The surface this nanobody covers is mostly β-sheet, a run of neighboring strands and their connecting loops where hydrophobic side chains lie among polar and charged ones. It belongs to hydroxymyristoyl-ACP dehydratase from Aquimarina, an enzyme of bacterial fatty acid synthesis. Every structure and binding outcome here is predicted, and none is measured.

Target sequence: MTTLSILKELPYQKPFLFVDRIIHVNEQQITGTYTFLEDEYFYKGHQKKEPVTPGFILIECMSQIGLVSLGIYLFRNELRDEPLGVAITDTNIHFYTSVLPGEKVTVISDKEYFKFNILKCKMVMYDSKQNLIAKGTITAKLTP

Starting nanobody: EVQLVESGGGLVQAGGSLRLSCVASGIDIDNGLHAWYRQPPGNERDWVATIFGDHTNYADSVKGRFTVSRDNAKNTLYLQMNSLEPEDTATYYCWDDQEDIWGQGTLVTVSS

Here is the predicted structure of the unmutated complex.
């Protein structure tokens, strides 16, 4: 399964798709990138004085790159006509720096646990200068 | 102005080793997401290894045999290739994420 096929299999579309590129993937790790657009819909309301990427949108970006994309790879021999089902069951994310409109982020995700269709990943998000934006874990139940 | 130049390719017998270099100019290797890819004759370009800060990762086919690293003083990425096999024969490219730029490649031929 190619990194381009992973993008095609994602169950998201604009304006709720936060994956531009999967750099690499294997059984243990995935790395991907996204550039937040200047005109993303949430900047209109978050926040009144200055646009900044909401923390929950950063979590969603981390989940789409680091968990869902890896899940598509892990189930590559089992996916059929339906998109991979994803139900997030737990998040534990700490935030360090803000992400502004126009900024590019890199997400690195390591598989910590994958049994009984439960995927837990330890992941980090960096900006283009390698500053730590966020890190922690996300766990989801996956349905192939 | 931004340029990546690979070197160190050549002919090697199976079981041998090579170290590839990728010298960057116009960008700082230390700050970027970089990768090595390879294109076997008549095939598509395949991912080999990634480095980003202190993070490294490898394609399953090369894990344990190849090591990516960098030397910040020389602004150079390296790919140490050990236990080479004929299926490692390819043109090897380095890639920079920030500028989305490739080097011209260096050919590695592994004979049996």
């Amino acid at each position: 399964m190619t990194t381009l096929s992973i993008l095609k299999e994602l169950p998201y579309q604009k304006p709720f798709l936060f994956v531009d590129r999967i750099i690499h993937v294997n059984e243990q790790q995935i790395t991907g990138t996204y550039t937040f657009l200047e005109d993303e819909y949430f900047y209109k309301g978050h926040q009144k004085k200055e646009p900044v990427t909401p923390g929950f949108i950063l979590i969603e970006c981390m989940s789409q790159i680091g968990l869902v994309s890896l899940g598509i790879y892990l189930f590559r021999n089992e996916l059929r006509d339906e998109p991979l089902g994803v139900a997030i069951t737990d998040t534990n994310i700490h935030f360090y720096t803000s992400v502004l409109p126009g900024e590019k982020v890199t997400v690195i995700s390591d598989k910590e646990y994958f049994k009984f269709n439960i995927l837990k990943c330890k992941m980090v998000m960096y900006d283009s200068k390698q500053n730590l934006i966020a890190k922690g874990t996300i766990t989801a139940k996956l349905t192939p | 102005e931004v340029q990546l130049v690979e070197s160190g390719g050549g002919l090697v017998q199976a079981g041998g080793s090579l170290r590839l270099s990728c010298v960057a100019s116009g960008i700082d290797i230390d700050n970027g997401l970089h990768a090595w890819y390879r294109q076997p004759p008549g095939n598509e370009r395949d991912w080999v290894a990634t480095i980003f800060g202190d993070h490294t990762n490898y394609a399953d086919s090369v894990k344990g045999r190849f090591t990516v690293s960098r030397d910040n003083a020389k602004n150079t990425l390296y790919l140490q290739m050990n236990s080479l096999e004929p299926e490692d024969t390819a043109t090897y490219y380095c890639w920079d994420d920030q500028e989305d730029i490739w080097g011209q490649g260096t050919l590695v031929t592994v004979s049996s």

Numbering runs sequentially along each chain and follows no antibody scheme. In the starting model, the binder's CDR2 loop reaches target His24, Asn26 and Gln29, along with a patch around target Tyr126. CDR1 touches target Ile23 and Gln130, CDR3 meets target Arg21, Ile23 and Lys104, and the framework adds contacts with target Ile23 and His24. This design is the first running best.

## Variant 1: Phe52→Tyr

The modeled complex suggests that Phe52→Tyr, in CDR2, greatly loosens binding compared with the running best. The phenylalanine rests against target Thr106, Tyr126 and Gln130. Tyrosine adds only a hydroxyl, yet the nanobody can no longer be placed reliably. The hydroxyl may be hard to accommodate in this version of the binder, but there is no trustworthy structure to check. The edit is dropped.

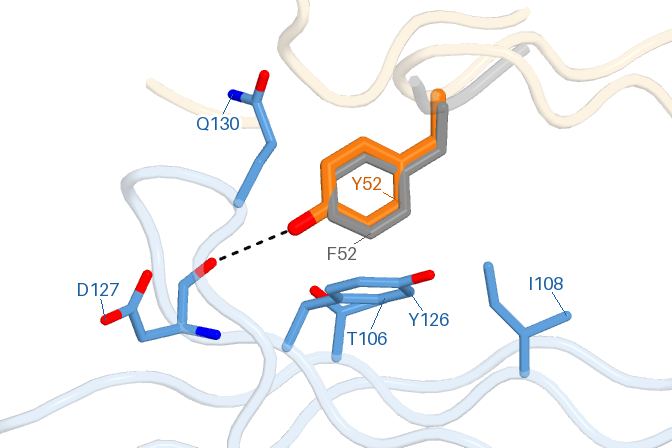
Phe52→Tyr, with the old side chain in gray, the new one in orange, and target Thr106, Ile108, Tyr126, Asp127 and Gln130 in blue. The close-ups each come from a single predicted structure, whose polar contacts are dashed; only those that persist from model to model count as bonds in the text.

## Variant 2: Phe52→His

Modeled with the target, the Phe52→His variant is seemingly a weaker binder. Histidine still lies against target Tyr126 and Gln130, hydrogen bonds to the latter, and trades target Thr106 for Ile108. Elsewhere, binder Asn57 gains a hydrogen bond to target His24, while binder Leu33 comes off target Ile23. The new polar contacts may not repay the loss of hydrophobic packing. Phe52 stays.

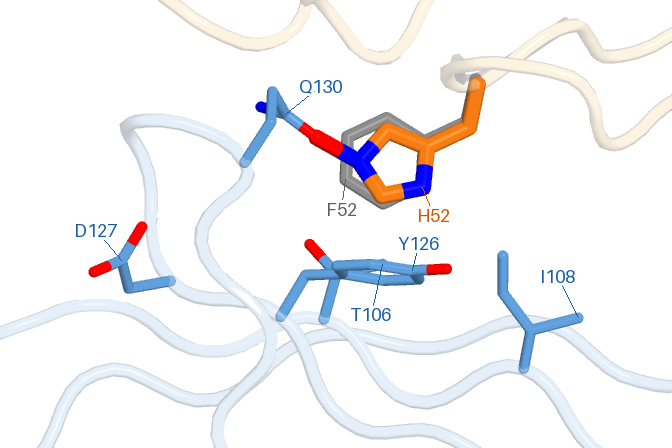
Phe52→His beside target Thr106, Ile108, Tyr126 and Gln130.

## Variant 3: Thr50→Gln, Thr56→Lys, Asp97→Ser

Thr50→Gln and Thr56→Lys in CDR2, with Asp97→Ser in CDR3, probably make a much worse binder, going by the prediction. Beforehand, Thr50 packs against and hydrogen bonds to target His24, Asp97 forms a salt bridge with target Lys104, and Thr56 has no consistent partner. Afterward, no dependable binding position emerges. Disturbing either contact site could be costly, but the blame cannot be divided, and all three edits are discarded.

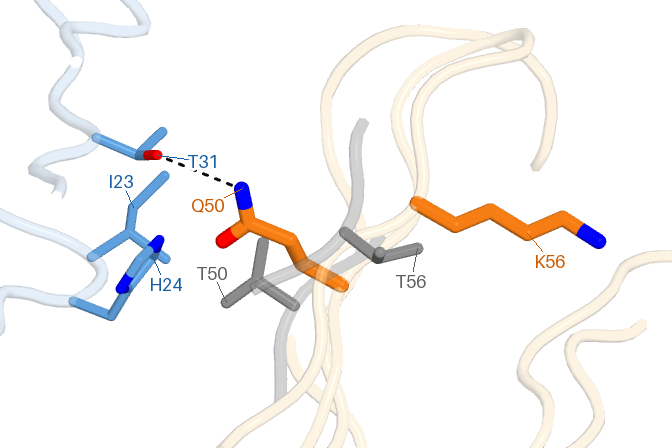
Thr50→Gln and Thr56→Lys with target Ile23, His24 and Thr31.

## Variant 4: Tyr58→Thr

Predicted affinity following Tyr58→Thr turns out essentially unchanged. This CDR2 residue hydrogen bonds to target Asn26 through its backbone, and threonine does the same, which likely explains why the aromatic ring is dispensable. With nothing gained, the running best keeps Tyr58.

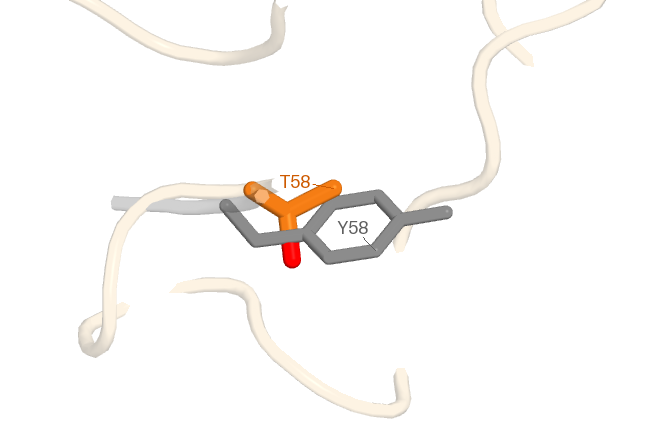
Tyr58→Thr, with no target residue near enough to be drawn.

## Variant 5: Asp97→Tyr

The model suggests that Asp97→Tyr sharply loosens binding. Aspartate offers a negative charge to target Lys104, whereas tyrosine is neutral and much bulkier, and the variant finds no convincing position on the target. The lost salt bridge is a plausible cause, though size could contribute. The edit is not kept.

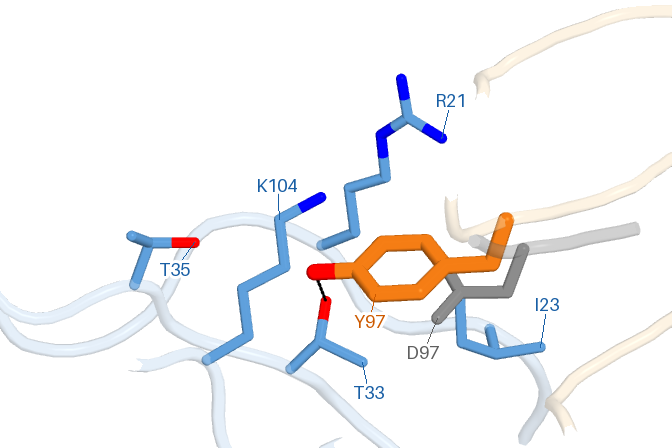
Asp97→Tyr among target Arg21, Ile23, Thr33, Thr35 and Lys104.

## Variant 6: Asp97→Lys

The Asp97→Lys variant appears, in the model, to be a far weaker binder. It puts a positive charge where an acid paired with target Lys104, in a region that also holds target Arg21. Repulsion is a reasonable inference, although the complex is too uncertain to show new contacts. The starting design remains the running best.

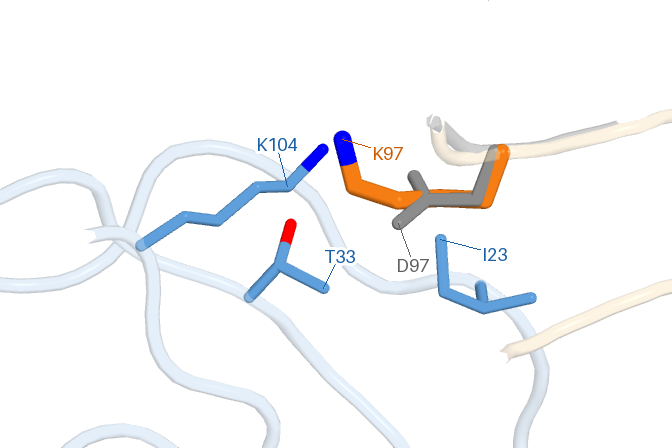
Asp97→Lys laid onto the earlier design's pose, with target Ile23, Thr33 and Lys104.

## Variant 7: His55→Ile

His55→Ile, in CDR2, is probably a neutral change for predicted binding. Histidine sits against target Ile108 and Tyr126 and hydrogen bonds to the tyrosine. Isoleucine preserves the packing without the bond, and binder Thr50 stops packing against target His24. Covering this fairly hydrophobic patch may matter more than hydrogen bonding to it. His55 is retained.

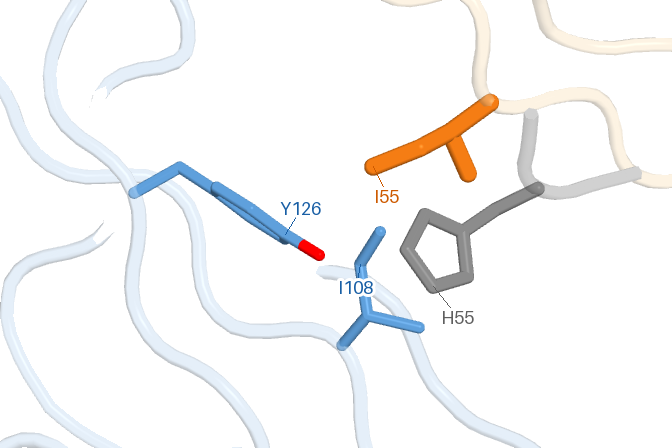
His55→Ile next to target Ile108 and Tyr126.

## Variant 8: Asn31→Gln

Computed affinity after Asn31→Gln, in CDR1, comes out higher. Asn31 makes a backbone hydrogen bond to target Gln130, while the longer glutamine only grazes target Ser128, Lys129 and Gln130.

The gains lie elsewhere. The backbone of binder Gly32 now hydrogen bonds to target Gln130 and to the backbone of target Ser128, and binder Asp97 adds a salt bridge to target Arg21. Binder Tyr37 loses its bond to the backbone of target Ile23. The benefit therefore seems indirect, perhaps a resettling of the loop and the wider interface. This variant becomes the running best.

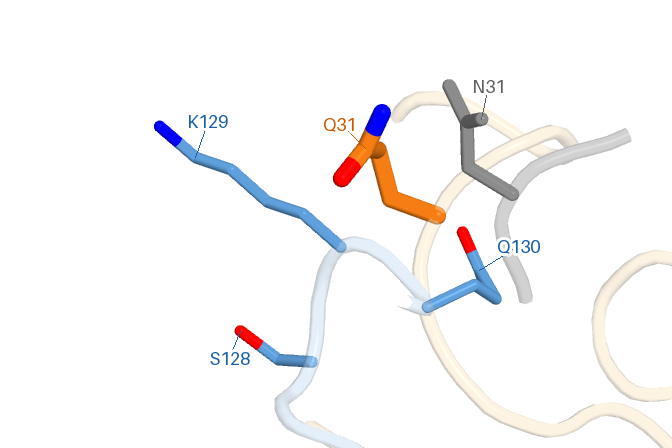
Asn31→Gln alongside target Ser128, Lys129 and Gln130.

## Variant 9: Phe52→Tyr, Gly53→Val, Asp97→Glu

The modeled complex suggests that Phe52→Tyr, Gly53→Val and Asp97→Glu together tighten binding. Tyr52 keeps the phenylalanine's partners and adds target Ile108. Val53 packs against target Tyr126 and Gln130, where glycine hardly reached Gln130. Glu97 lacks the backbone hydrogen bonds that aspartate had to target Arg21 and Lys104, but keeps the salt bridges and also leans on target Ile23.

Binder Thr50, Asn57 and Tyr58 pick up contacts with target His24, Gln29 and Asn26, respectively, while binder Gly32 loses its bond to target Ser128. Tyr52 fared very badly alone in the starting design, so its effect apparently depends on the surrounding sequence. No single edit can take the credit, and all three enter the running best.

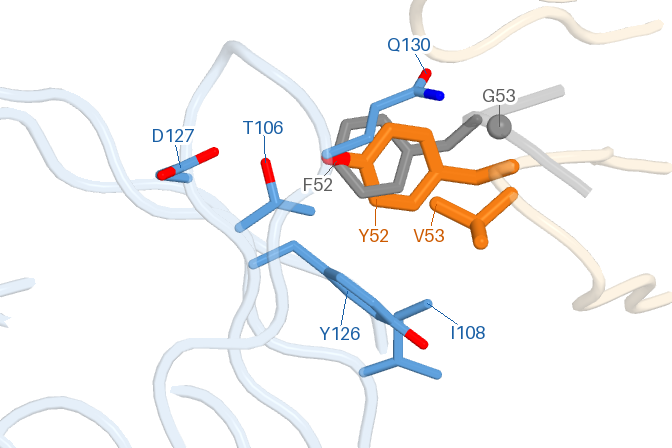
Phe52→Tyr and Gly53→Val with target Thr106, Ile108, Tyr126 and Gln130.

## Variant 10: Tyr52→Phe, Trp95→Phe, Glu97→His

With Tyr52→Phe, Trp95→Phe and Glu97→His, the modeled variant looks like a much weaker binder. Phe52 touches the same target residues as the tyrosine. In CDR3, however, the smaller Phe95 loses the tryptophan's hold on target Ile23 and merely brushes target Arg21. His97 still meets target Ile23 but forms no salt bridge to Arg21 or Lys104. The contacts point toward CDR3 without isolating either edit, and the whole set is rejected.

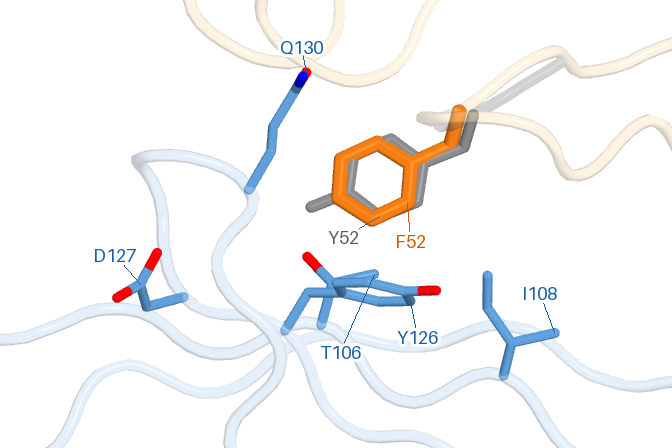
Tyr52→Phe near target Thr106, Ile108, Tyr126 and Gln130.

## Variant 11: Asp54→Glu

Asp54→Glu, in CDR2, probably gives a better binder, according to the prediction. Aspartate only skims target Tyr126, and glutamate, which carries the same charge on a longer side chain, has no lasting contact with the target. The contacts do not explain the improvement. Glu54 is carried forward in the new running best.

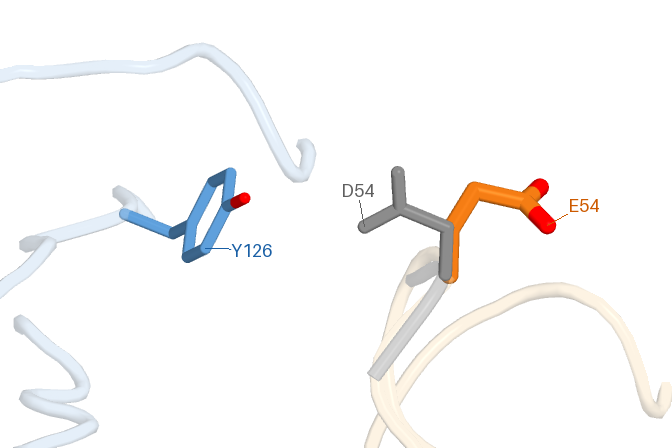
Asp54→Glu with target Tyr126.

## Variant 12: Asp28→Leu, Gly32→His, Asn57→Gly

Predicted affinity following Asp28→Leu, Gly32→His and Asn57→Gly turns out about the same. Binder position 28 has no steady partner either way. His32 gives up the glycine's backbone hydrogen bond to target Gln130, but the backbone of binder Gln31 forms one instead. Gly57 only grazes target His24 and Gln29, losing the asparagine's packing on Gln29, while the backbone of binder Thr56 bonds to that residue. Binder Tyr52 also slips off target Ile108. Gains and losses may roughly cancel, and the running best stands.

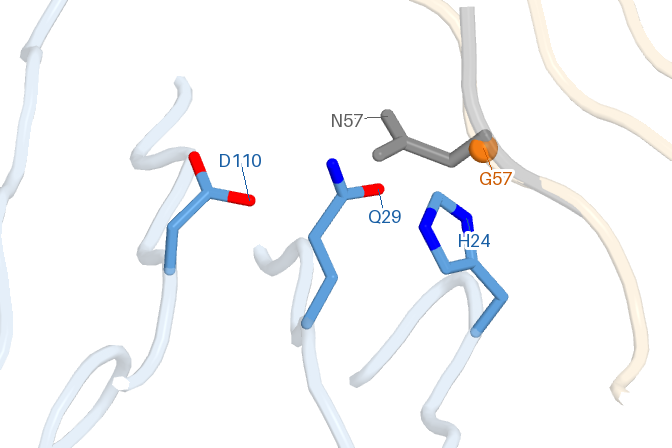
Asn57→Gly with target His24, Gln29 and Asp110.

## Variant 13: Glu97→Ser

The model indicates that Glu97→Ser greatly loosens binding. Short, neutral serine loses the salt bridges to target Arg21 and Lys104 and the packing against target Ile23. Binder Asp60 also loses its hydrogen bond to the backbone of target Glu27.

New hydrogen bonds, from binder Tyr37 and Trp47 to target His24 and from binder Asn57 to target Asn26, evidently fail to compensate. Since serine adds no bulk, this single edit strengthens the inference that position 97 needs a negative charge. Glu97 stays.

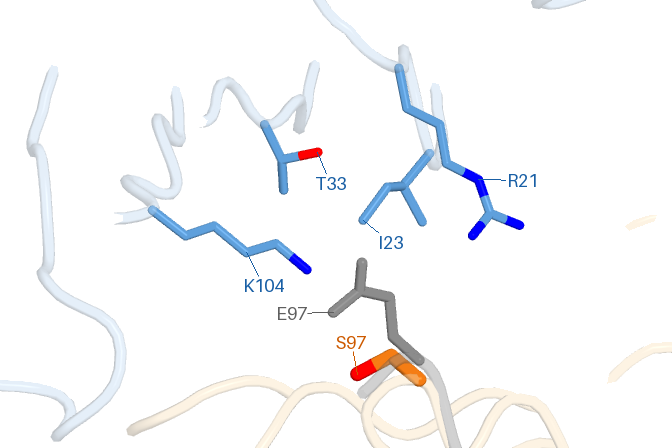
Glu97→Ser among target Arg21, Ile23, Thr33 and Lys104.

## Variant 14: Leu33→Thr, Tyr52→Trp, Val53→Ala

The variant carrying Leu33→Thr, Tyr52→Trp and Val53→Ala is seemingly a far weaker binder when modeled. In the running best, Leu33 covers target Ile23, Tyr52 and Val53 share the patch around target Tyr126, and Tyr52 hydrogen bonds to the backbone of target Asp127. The edits shrink two hydrophobic side chains and enlarge the ring, leaving no reliable docked arrangement. Lost packing, crowding or both could be responsible. None is kept.

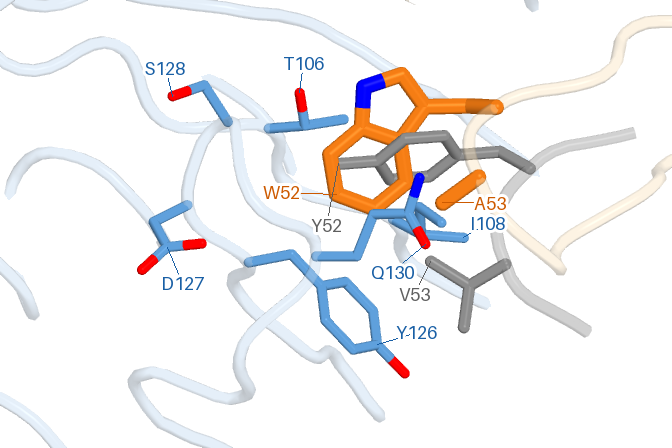
Tyr52→Trp and Val53→Ala beside target Thr106, Ile108, Tyr126, Asp127 and Gln130.

## Variant 15: Asn57→Gly

On its own, Asn57→Gly is probably neutral for predicted binding. As in variant 12, packing against target Gln29 fades to a light touch, and the backbone of binder Thr56 gains a hydrogen bond to that residue. This exchange may offset the missing side chain. The running best keeps Asn57.

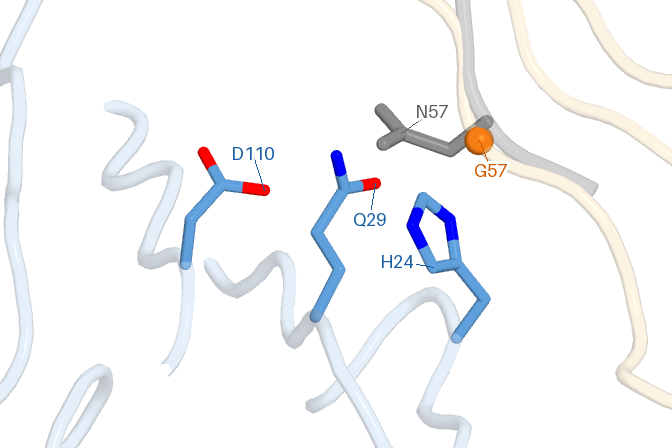
Asn57→Gly near target His24, Gln29 and Asp110.

## The resulting nanobody

The best design overall is variant 11, which is predicted to bind far better than the start. It carries Asn31→Gln, Phe52→Tyr, Gly53→Val, Asp54→Glu and Asp97→Glu.

Final sequence: EVQLVESGGGLVQAGGSLRLSCVASGIDIDQGLHAWYRQPPGNERDWVATIYVEHTNYADSVKGRFTVSRDNAKNTLYLQMNSLEPEDTATYYCWDEQEDIWGQGTLVTVSS

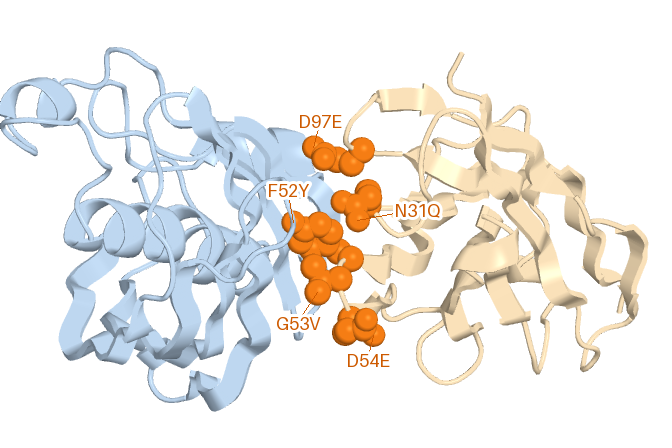
The whole final complex, with the target in pale blue, the binder in pale orange and the side chains that differ from the start as orange spheres.

## What this target wants

The predictions most clearly favor an acid at binder position 97, facing target Arg21 and Lys104. Aspartate and glutamate both serve, while every variant with a neutral or positive residue there fares far worse. Nearby, the favored designs cover target Ile23 with hydrophobic Leu33 and Trp95, and meet target His24 with Trp47 and Thr50. These look worth preserving, although Trp47 is never edited and the others change only in combinations.

Around target Tyr126, the predictions favor a six-membered aromatic ring at binder position 52: phenylalanine in the starting context, or tyrosine in a design that also has Gln31, Val53 and Glu97. Histidine there is disfavored, as is the combination containing tryptophan. Binder position 55 can pack with either histidine or isoleucine, and positions 57 and 58 tolerate smaller residues where backbone hydrogen bonds maintain contact. Binder Gln31 and Glu54 improve predicted binding despite little direct contact.

Above all, the predictions argue against giving up the charge pairing or the hydrophobic cover, even when new hydrogen bonds appear elsewhere.